# Tuning a minibinder against the glycine–tRNA ligase alpha subunit

The starting design is a 71-residue, three-helix minibinder that lies against a mostly helical surface of the glycine–tRNA ligase alpha subunit from Pseudomonadota. All the structures and binding outcomes here are computed, not measured.

Target sequence: MTGEITYGLERLAMYIQGVDSVYDLVWSDGPLGKTTYGDVFHQNEVEQSTYNFEYADVDFLFTCFEQYEKEAQQLLALENPLPLPAYERILKAAHSFNLLDARKAISVTERQRYILRIRTLTKAVAEAYYASREALGFPMCNKEK

Starting binder: SDYINELKQEMRELIAEIEKNGLTKSSLKKAIIKLFLTPAMMEAPRNLSKDSARELTALFMKIVQLIKENQ

Predicted starting complex, target first:
């Protein structure tokens, strides 16, 4: 019973733990620590930073954001919505926005608009996910009735 | 202040609500919304600090734990 609501949440947990792990490895750059973690993490960080700030194609990234946003909306608009695949598109849109911001392609005013678009879609995904699980029955959550 | 700090505070308050009152239909819906918002808000901004990322991850995992424990 509880496994049904938490199944999609396991995917979210895997994502969040991966992000936290990267922050730990990058921020642990002591003299021996950074060397011990090996050149692969350093080289990847250099290459990703170089791509993010210098080479990421701005027109491609704007197209990616818009297409991911559109696809997420389409997946939520289906007769039987698919909120988890839609959420994956939202995360990709958020990443595209992050890179656009790193390339300084977005004004301060536009940044707030993009953040709001991401938040709005994310809330819609969460509400669709909740509604689909509620339709299957949340017996332990009926206390409010 | 900024939307990251607001999210952290909302998650803290939600955790306290669930610990006090148990998991209700209302608090479960709030929890699901916060769980989907957290990774998206961590991915979008360029300036998310290491401390904020760690705290958001901890709050996220606590909410997941509370959902599992109160079933």
């Amino acid at each position: 019973m509880t496994g049904e609501i938490t199944y999609g949440l396991e995917r979210l947990a895997m994502y969040i733990q991966g992000v936290d792990s990267v922050y730990d490895l990058v921020w642990s750059d002591g003299p021996l620590g950074k060397t011990t973690y090996g050149d692969v993490f350093h080289q990847n960080e250099v290459e990703q930073s170089t791509y993010n700030f210098e080479y990421a194609d701005v027109d491609f990234l704007f197209t990616c954001f818009e297409q991911y946003e559109k696809e997420a909306q389409q997946l939520l608009a289906l007769e039987n919505p698919l909120p988890l695949p839609a959420y994956e598109r939202i995360l990709k849109a958020a990443h595209s926005f992050n890179l656009l911001d790193a390339r300084k392609a977005i004004s301060v005013t536009e940044r707030q608009r993009y953040i709001l678009r991401i938040r709005t879609l994310t809330k819609a995904v969460a509400e669709a996910y909740y509604a689909s699980r509620e339709a299957l029955g949340f017996p332990m959550c009926n206390k409010e009735k | 202040s900024d939307y990251i700090n607001e999210l952290k505070q909302e998650m803290r308050e939600l955790i306290a609500e669930i610990e006090k009152n148990g998991l209700t239909k209302s608090s479960l819906k709030k929890a699901i919304i916060k769980l989907f918002l957290t990774p998206a808000m961590m991915e979008a901004p360029r300036n998310l600090s290491k401390d904020s990322a760690r705290e958001l991850t901890a709050l996220f995992m606590k909410i997941v734990q509370l959902i599992k424990e109160n079933q």

The binder's second helix supplies most of the interface. Its Phe36 sits among hydrophobic target side chains, while its far end and the following loop hydrogen-bond to the target around His95 and Asn98. The third helix runs along the target's N-terminal stretch, and the first reaches the target's Ile115.

Each round mutates the baseline, meaning the best design so far, and is judged against it.

## Round 1: Leu37→Glu

Leu37, in the binder's second helix, rests against the target's Arg119 and Thr122. Does glutamate here give better affinity?

Result: Yes, predicted affinity improves, and Leu37→Glu joins the baseline.

Glu37 forms a salt bridge with Arg119, and binder Lys29 gains contact with target Glu127. An acid probably suits the positively charged arginine better than a hydrophobic leucine does.

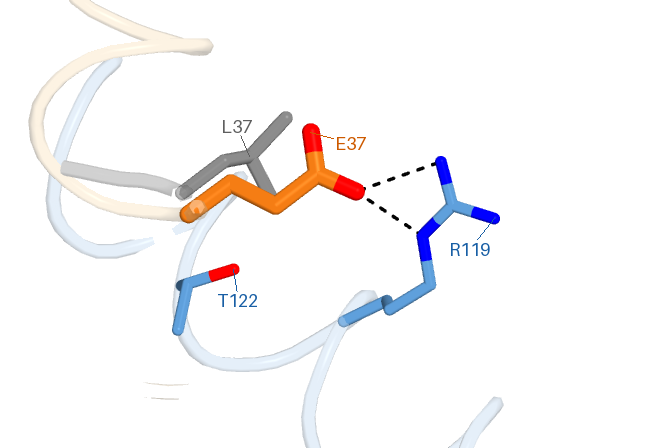
Leu37→Glu beside target Arg119 and Thr122, with the old side chain in gray, the new one in orange and target residues in blue. The close-ups each come from a single predicted structure, whose polar contacts are dashed; some don't hold up in repeat predictions, and the text doesn't count them.

## Round 2: Ile67→Trp

Ile67, in the binder's third helix, touches the target's Leu9. Is there any binding benefit from tryptophan?

Result: None. It is a predicted liability, so Ile67 stays.

Trp67 meets target Ile5 instead. Contacts also shift along the second helix, where binder Phe36 loses target Leu12 and binder Pro39 loses target Tyr15 and Tyr87. The bulky ring may change how the whole binder sits.

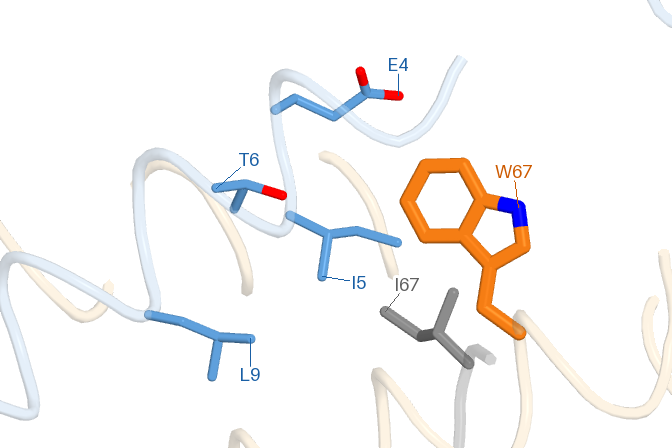
Ile67→Trp with target Glu4, Ile5, Thr6 and Leu9.

## Round 3: Pro39→Thr

Pro39, within the binder's second helix, nestles against the target's Tyr15, Ile16 and Tyr87. What does threonine do to complex formation?

Result: Complex formation is predicted to be strongly disfavoured, and the baseline keeps Pro39.

Thr39 retains both tyrosines and trades Ile16 for target Leu12. Further along, binder residues 43 to 45 all lose their backbone hydrogen bonds to target Asn98. Proline may set a local backbone shape that positions the residues after it.

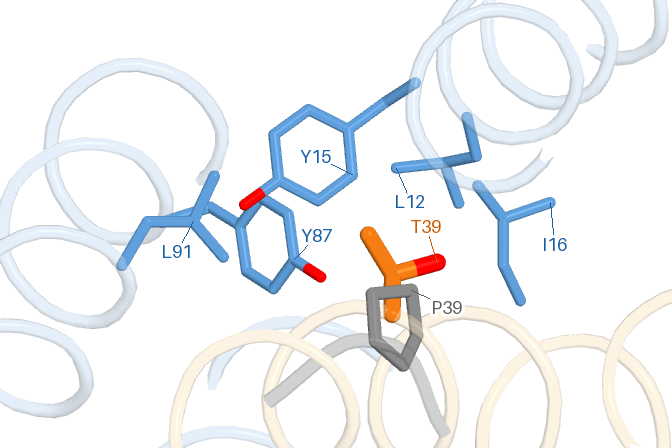
Pro39→Thr among target Leu12, Tyr15, Ile16 and Tyr87.

## Round 4: Glu6→Lys/Glu37→Gly

Glu6, in the binder's first helix, only grazes the target's Arg119, while Glu37 makes the salt bridge to it. With lysine and glycine in their places, is this a better binder, a worse one or an equivalent?

Result: A worse binder, as modelled. Neither mutation is kept.

Lys6 has no stable target contact, and Gly37 just brushes target Thr122. Losing the salt bridge is a plausible cause, and glycine also tends to destabilize helices, but the two mutations' effects cannot be separated.

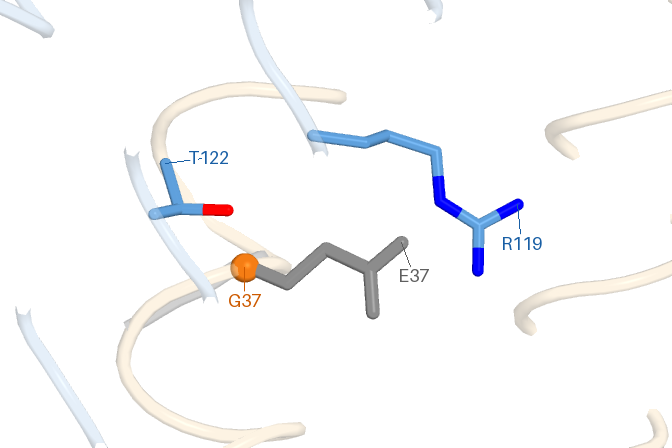
Glu37→Gly with target Arg119 and Thr122.

## Round 5: Ala40→Leu

Ala40, in the binder's second helix, makes only light contact with the target's Tyr87, Leu91, Ala94, Ile118 and Thr122. Is binding gained or reduced with leucine?

Result: Predicted binding is sharply reduced, so Ala40 remains.

Leu40 presses against target Tyr87, Ile90, Leu91 and Thr122, but its neighbours pay for it. Binder Met41 loses target Ile118 and Arg119, and binder Glu43 loses target Ala94. What looks like spare room is probably too tight for leucine, which may prop the helix away.

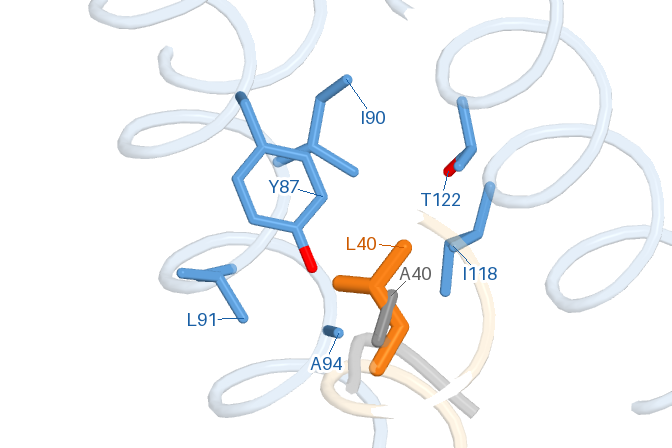
Ala40→Leu surrounded by target Tyr87, Ile90, Leu91, Ala94, Ile118 and Thr122.

## Round 6: Phe60→Met

Phe60, in the binder's third helix, covers the target's Leu12, Ala13 and Ile16. Should Phe60→Met count as a gain-of-binding mutation?

Result: No, it is predicted to lose binding and is dropped.

Of those three partners, Met60 keeps only Ile16. A slim, flexible side chain likely covers this hydrophobic patch less well than a broad aromatic ring.

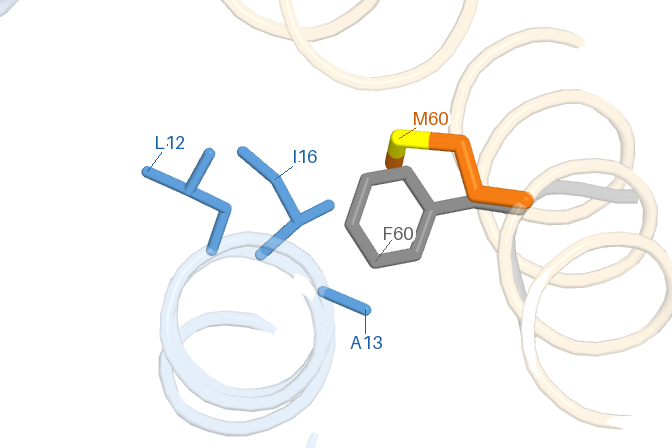
Phe60→Met opposite target Leu12, Ala13 and Ile16.

## Round 7: Ile33→Met/Phe36→Val

Both positions lie in the binder's second helix. Ile33 touches target Lys123 and Ala126, while Phe36 contacts target Leu12, Leu84, Tyr87, Val125, Ala126 and Tyr129. Does this pair of mutations improve affinity over the baseline?

Result: No, predicted affinity is far poorer, and both are discarded.

Met33 keeps its partners and adds target Glu127. Val36 preserves a backbone hydrogen bond to Tyr87 and picks up target Thr122, but no longer reaches Leu12, Leu84 or Tyr129. An underfilled pocket could explain the drop, though neither mutation is tested alone.

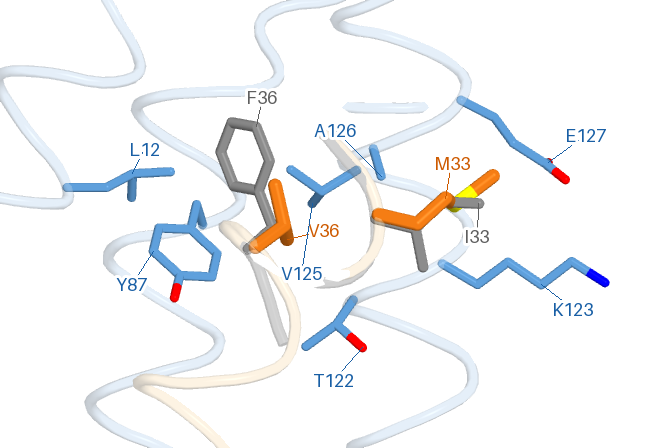
Ile33→Met/Phe36→Val with target Leu12, Tyr87, Lys123, Val125, Ala126 and Glu127.

## Round 8: Met42→Arg

Met42, late in the binder's second helix, leans on the target's Ile16. Does arginine bring any binding benefit?

Result: None. The computed effect is harmful, and Met42 stays.

Arg42 hydrogen-bonds to the backbone of Ile16, touches target Val19 and forms a salt bridge with target Asp20. These attractive-looking contacts don't explain the result. One possibility is that removing water from the charged group costs more than they repay.

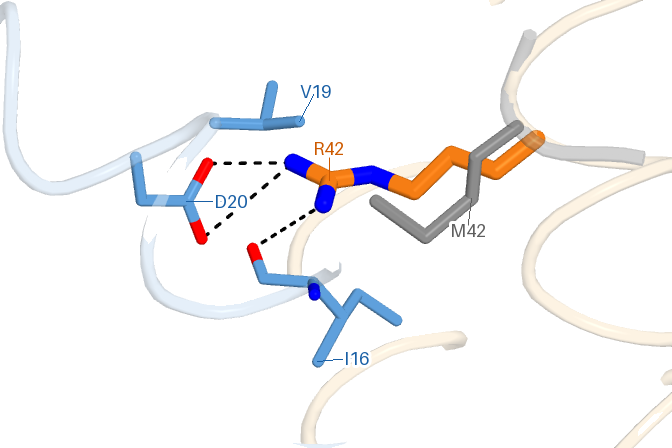
Met42→Arg near target Ile16, Val19 and Asp20.

## Round 9: Pro39→Phe

Binder Pro39 still sits against the target's Tyr15, Ile16 and Tyr87. How does phenylalanine affect complex formation?

Result: Complex formation is predicted to be heavily disfavoured. The baseline is unchanged.

Phe39 keeps all three partners and adds target Leu12 and Leu91, yet binder Phe36, Met41 and Glu43 each lose a contact. A small polar residue and a large aromatic one both fare badly, which suggests that proline's particular shape is what matters.

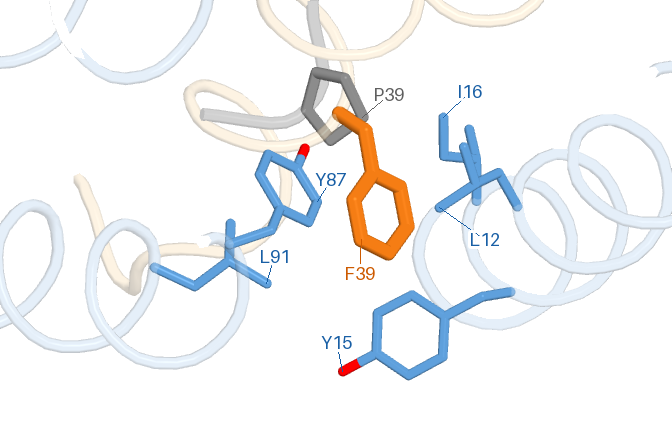
Pro39→Phe among target Leu12, Tyr15, Ile16, Tyr87 and Leu91.

## Round 10: Tyr3→Phe/Arg46→Ser

Tyr3, in the binder's first helix, touches target Ile115. Arg46, in the loop after the second helix, lies against target Phe53 and Ala102. Is the double mutant better, worse or equivalent?

Result: A better binder by prediction. Both mutations join Glu37 in the baseline.

Phe3 stays on Ile115. Ser46 keeps Ala102 and hydrogen-bonds to target Asp101 through both backbone and side chain, although binder Ala44 loses its backbone bond to target Asn98. The small polar residue may anchor the loop better, but the credit belongs to the pair.

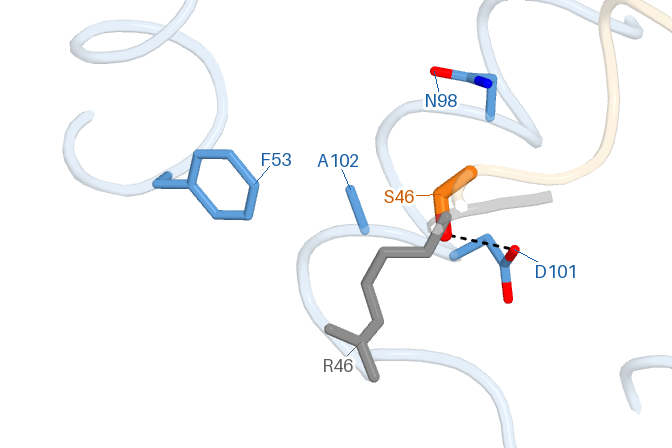
Arg46→Ser with target Phe53, Asn98, Asp101 and Ala102.

## Round 11: Glu37→Gln/Leu48→Pro

Binder Glu37 pairs with target Arg119, while Leu48, in the binder's loop, has no lasting target contact. Is binding gained or reduced with glutamine and proline?

Result: Greatly reduced, according to the prediction. Neither is carried forward.

Gln37 only skims target Arg119 and Thr122, Pro48 grazes target Tyr23, and binder Glu43 loses its hold on target His95. The missing charge, a loop constrained by proline, or both could be responsible.

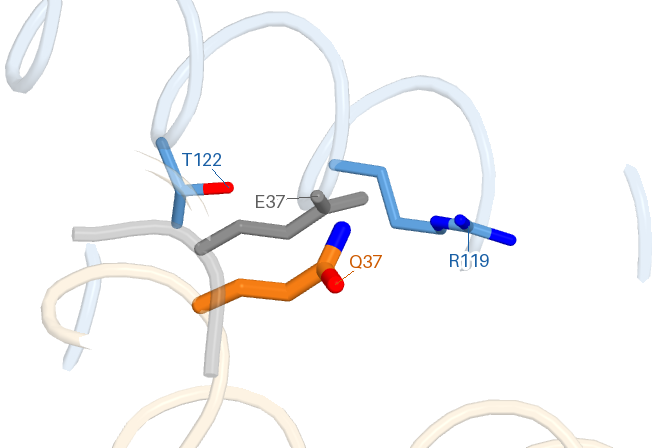
Glu37→Gln beside target Arg119 and Thr122.

## Round 12: Glu6→Asp

In the current baseline, binder Glu6 makes its own salt bridge with target Arg119. Is the shorter aspartate a gain-of-binding mutation?

Result: No, the predicted effect is about neutral, so Glu6 stays.

Asp6 makes no consistent contact with the target. That bridge seems dispensable, perhaps because binder Glu10 and Glu37 also pair with Arg119.

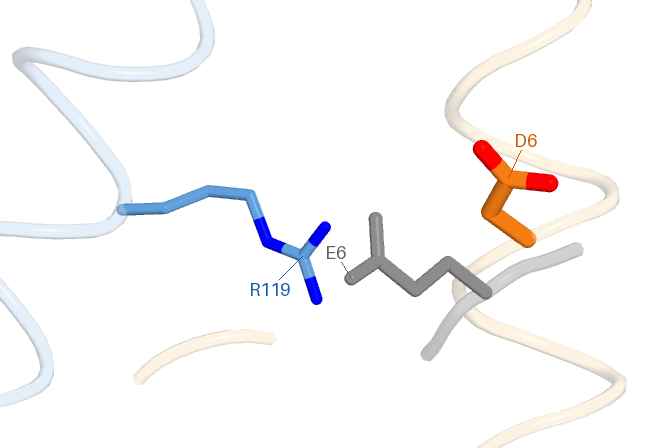
Glu6→Asp with target Arg119.

## Round 13: Glu6→Arg/Gln71→Phe

Binder Glu6 pairs with target Arg119, and Gln71, the binder's C-terminal residue, touches target Met140. Do arginine and phenylalanine give better affinity?

Result: No, predicted affinity is about equal, and the baseline holds.

Arg6 finds no stable target partner, while Phe71 moves onto target Ile5 and Pro139. Both positions may be tolerant, or a loss at one may offset a gain at the other.

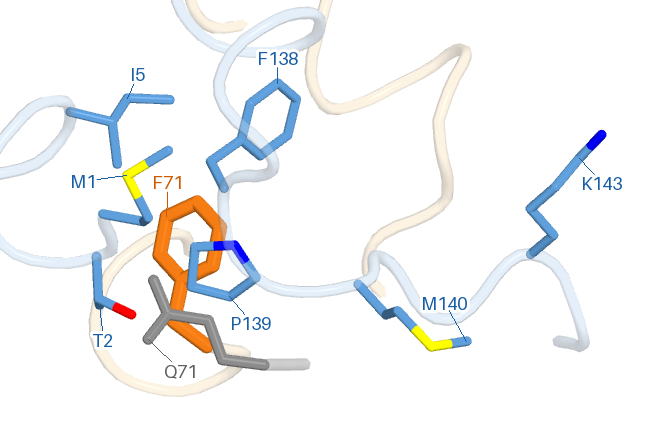
Gln71→Phe near target Ile5, Phe138, Pro139 and Met140.

## Round 14: Glu43→His

Glu43, near the end of the binder's second helix, touches target Ala94 and hydrogen-bonds to target His95 and, through its backbone, Asn98. Is there any binding benefit from histidine?

Result: No clear benefit or harm is predicted. Glu43 is retained.

His43 gives up Ala94 but keeps both hydrogen bonds. Those bonds probably matter more here than the negative charge.

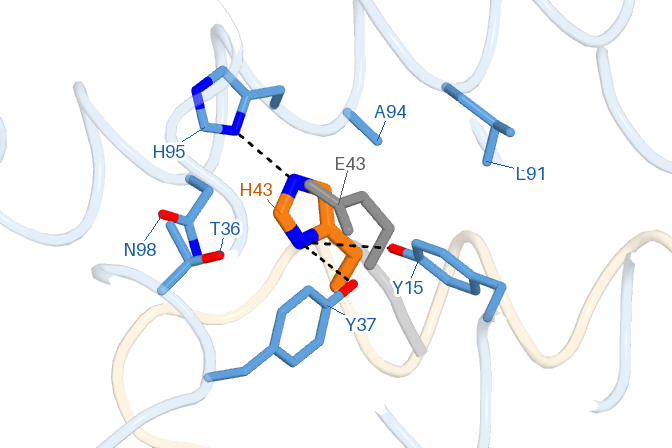
Glu43→His with target Tyr15, Ala94, His95 and Asn98.

## Round 15: Phe60→Trp

In this baseline, binder Phe60 rests on the target's Leu12. What does tryptophan do to complex formation?

Result: It is predicted to leave complex formation largely unaffected, so Phe60 stays.

Trp60 spans target Leu12, Ala13 and Ile16, with no evident reward for the extra reach. Set beside the methionine result, this suggests that the patch prefers an aromatic ring and that either size will do.

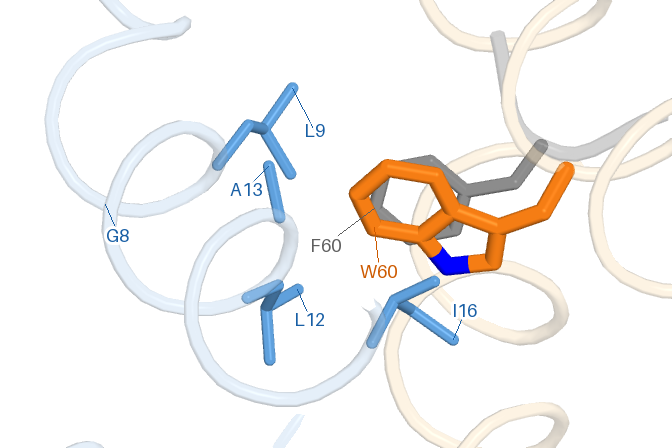
Phe60→Trp opposite target Leu9, Leu12, Ala13 and Ile16.

## Round 16: Glu37→Asp

Binder Glu37 holds its salt bridge with target Arg119. Does aspartate, one carbon shorter, make a better, worse or equivalent binder?

Result: Roughly equivalent, as computed. The baseline keeps Glu37.

Asp37 preserves the bridge, and binder Pro39 gains contact with target Leu12. Charge appears to matter more than length at this position.

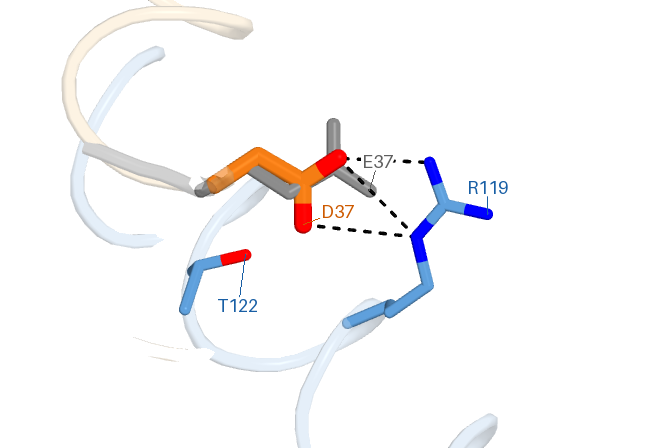
Glu37→Asp beside target Arg119 and Thr122.

## The final design: Tyr3→Phe/Leu37→Glu/Arg46→Ser

The best design overall is the one from round 10. It is predicted to bind far better than the starting design, and its interface is modelled with confidence.

Final binder: SDFINELKQEMRELIAEIEKNGLTKSSLKKAIIKLFETPAMMEAPSNLSKDSARELTALFMKIVQLIKENQ

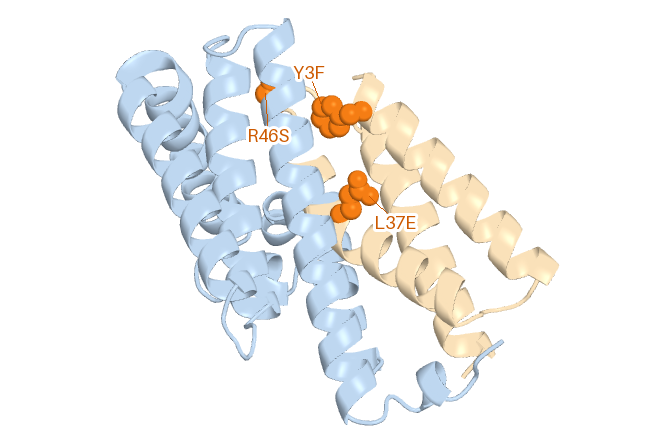
The whole final complex, with the target in pale blue, the binder in pale orange and the side chains changed by Tyr3→Phe/Leu37→Glu/Arg46→Ser as orange spheres.

## What this target wants from a binder

The predictions favour a closely fitted second helix. Binder Phe36 supplies a large hydrophobic ring for the pocket lined by target Leu84, Tyr87, Val125 and Tyr129, while position 39 prefers proline and position 40 a small side chain like alanine. On the third helix, position 60 favours an aromatic ring facing target Leu12.

Around that core, they favour an acid of either length at binder position 37, opposite target Arg119. Position 43 accepts glutamate or histidine, each hydrogen-bonding to target His95. Binder Phe3 and Ser46 are favoured as a pair, meeting target Ile115 and Asp101 respectively, while positions 6 and 71 appear more forgiving.

The predictions argue against threonine or phenylalanine at binder position 39, leucine at 40, arginine at 42, methionine at 60 and tryptophan at 67. Shrinking Phe36, putting glycine or glutamine at 37 and adding proline at 48 also look risky, though each appears only in a double mutant. Above all, avoid bulk that gains contacts for one residue at the expense of its neighbours.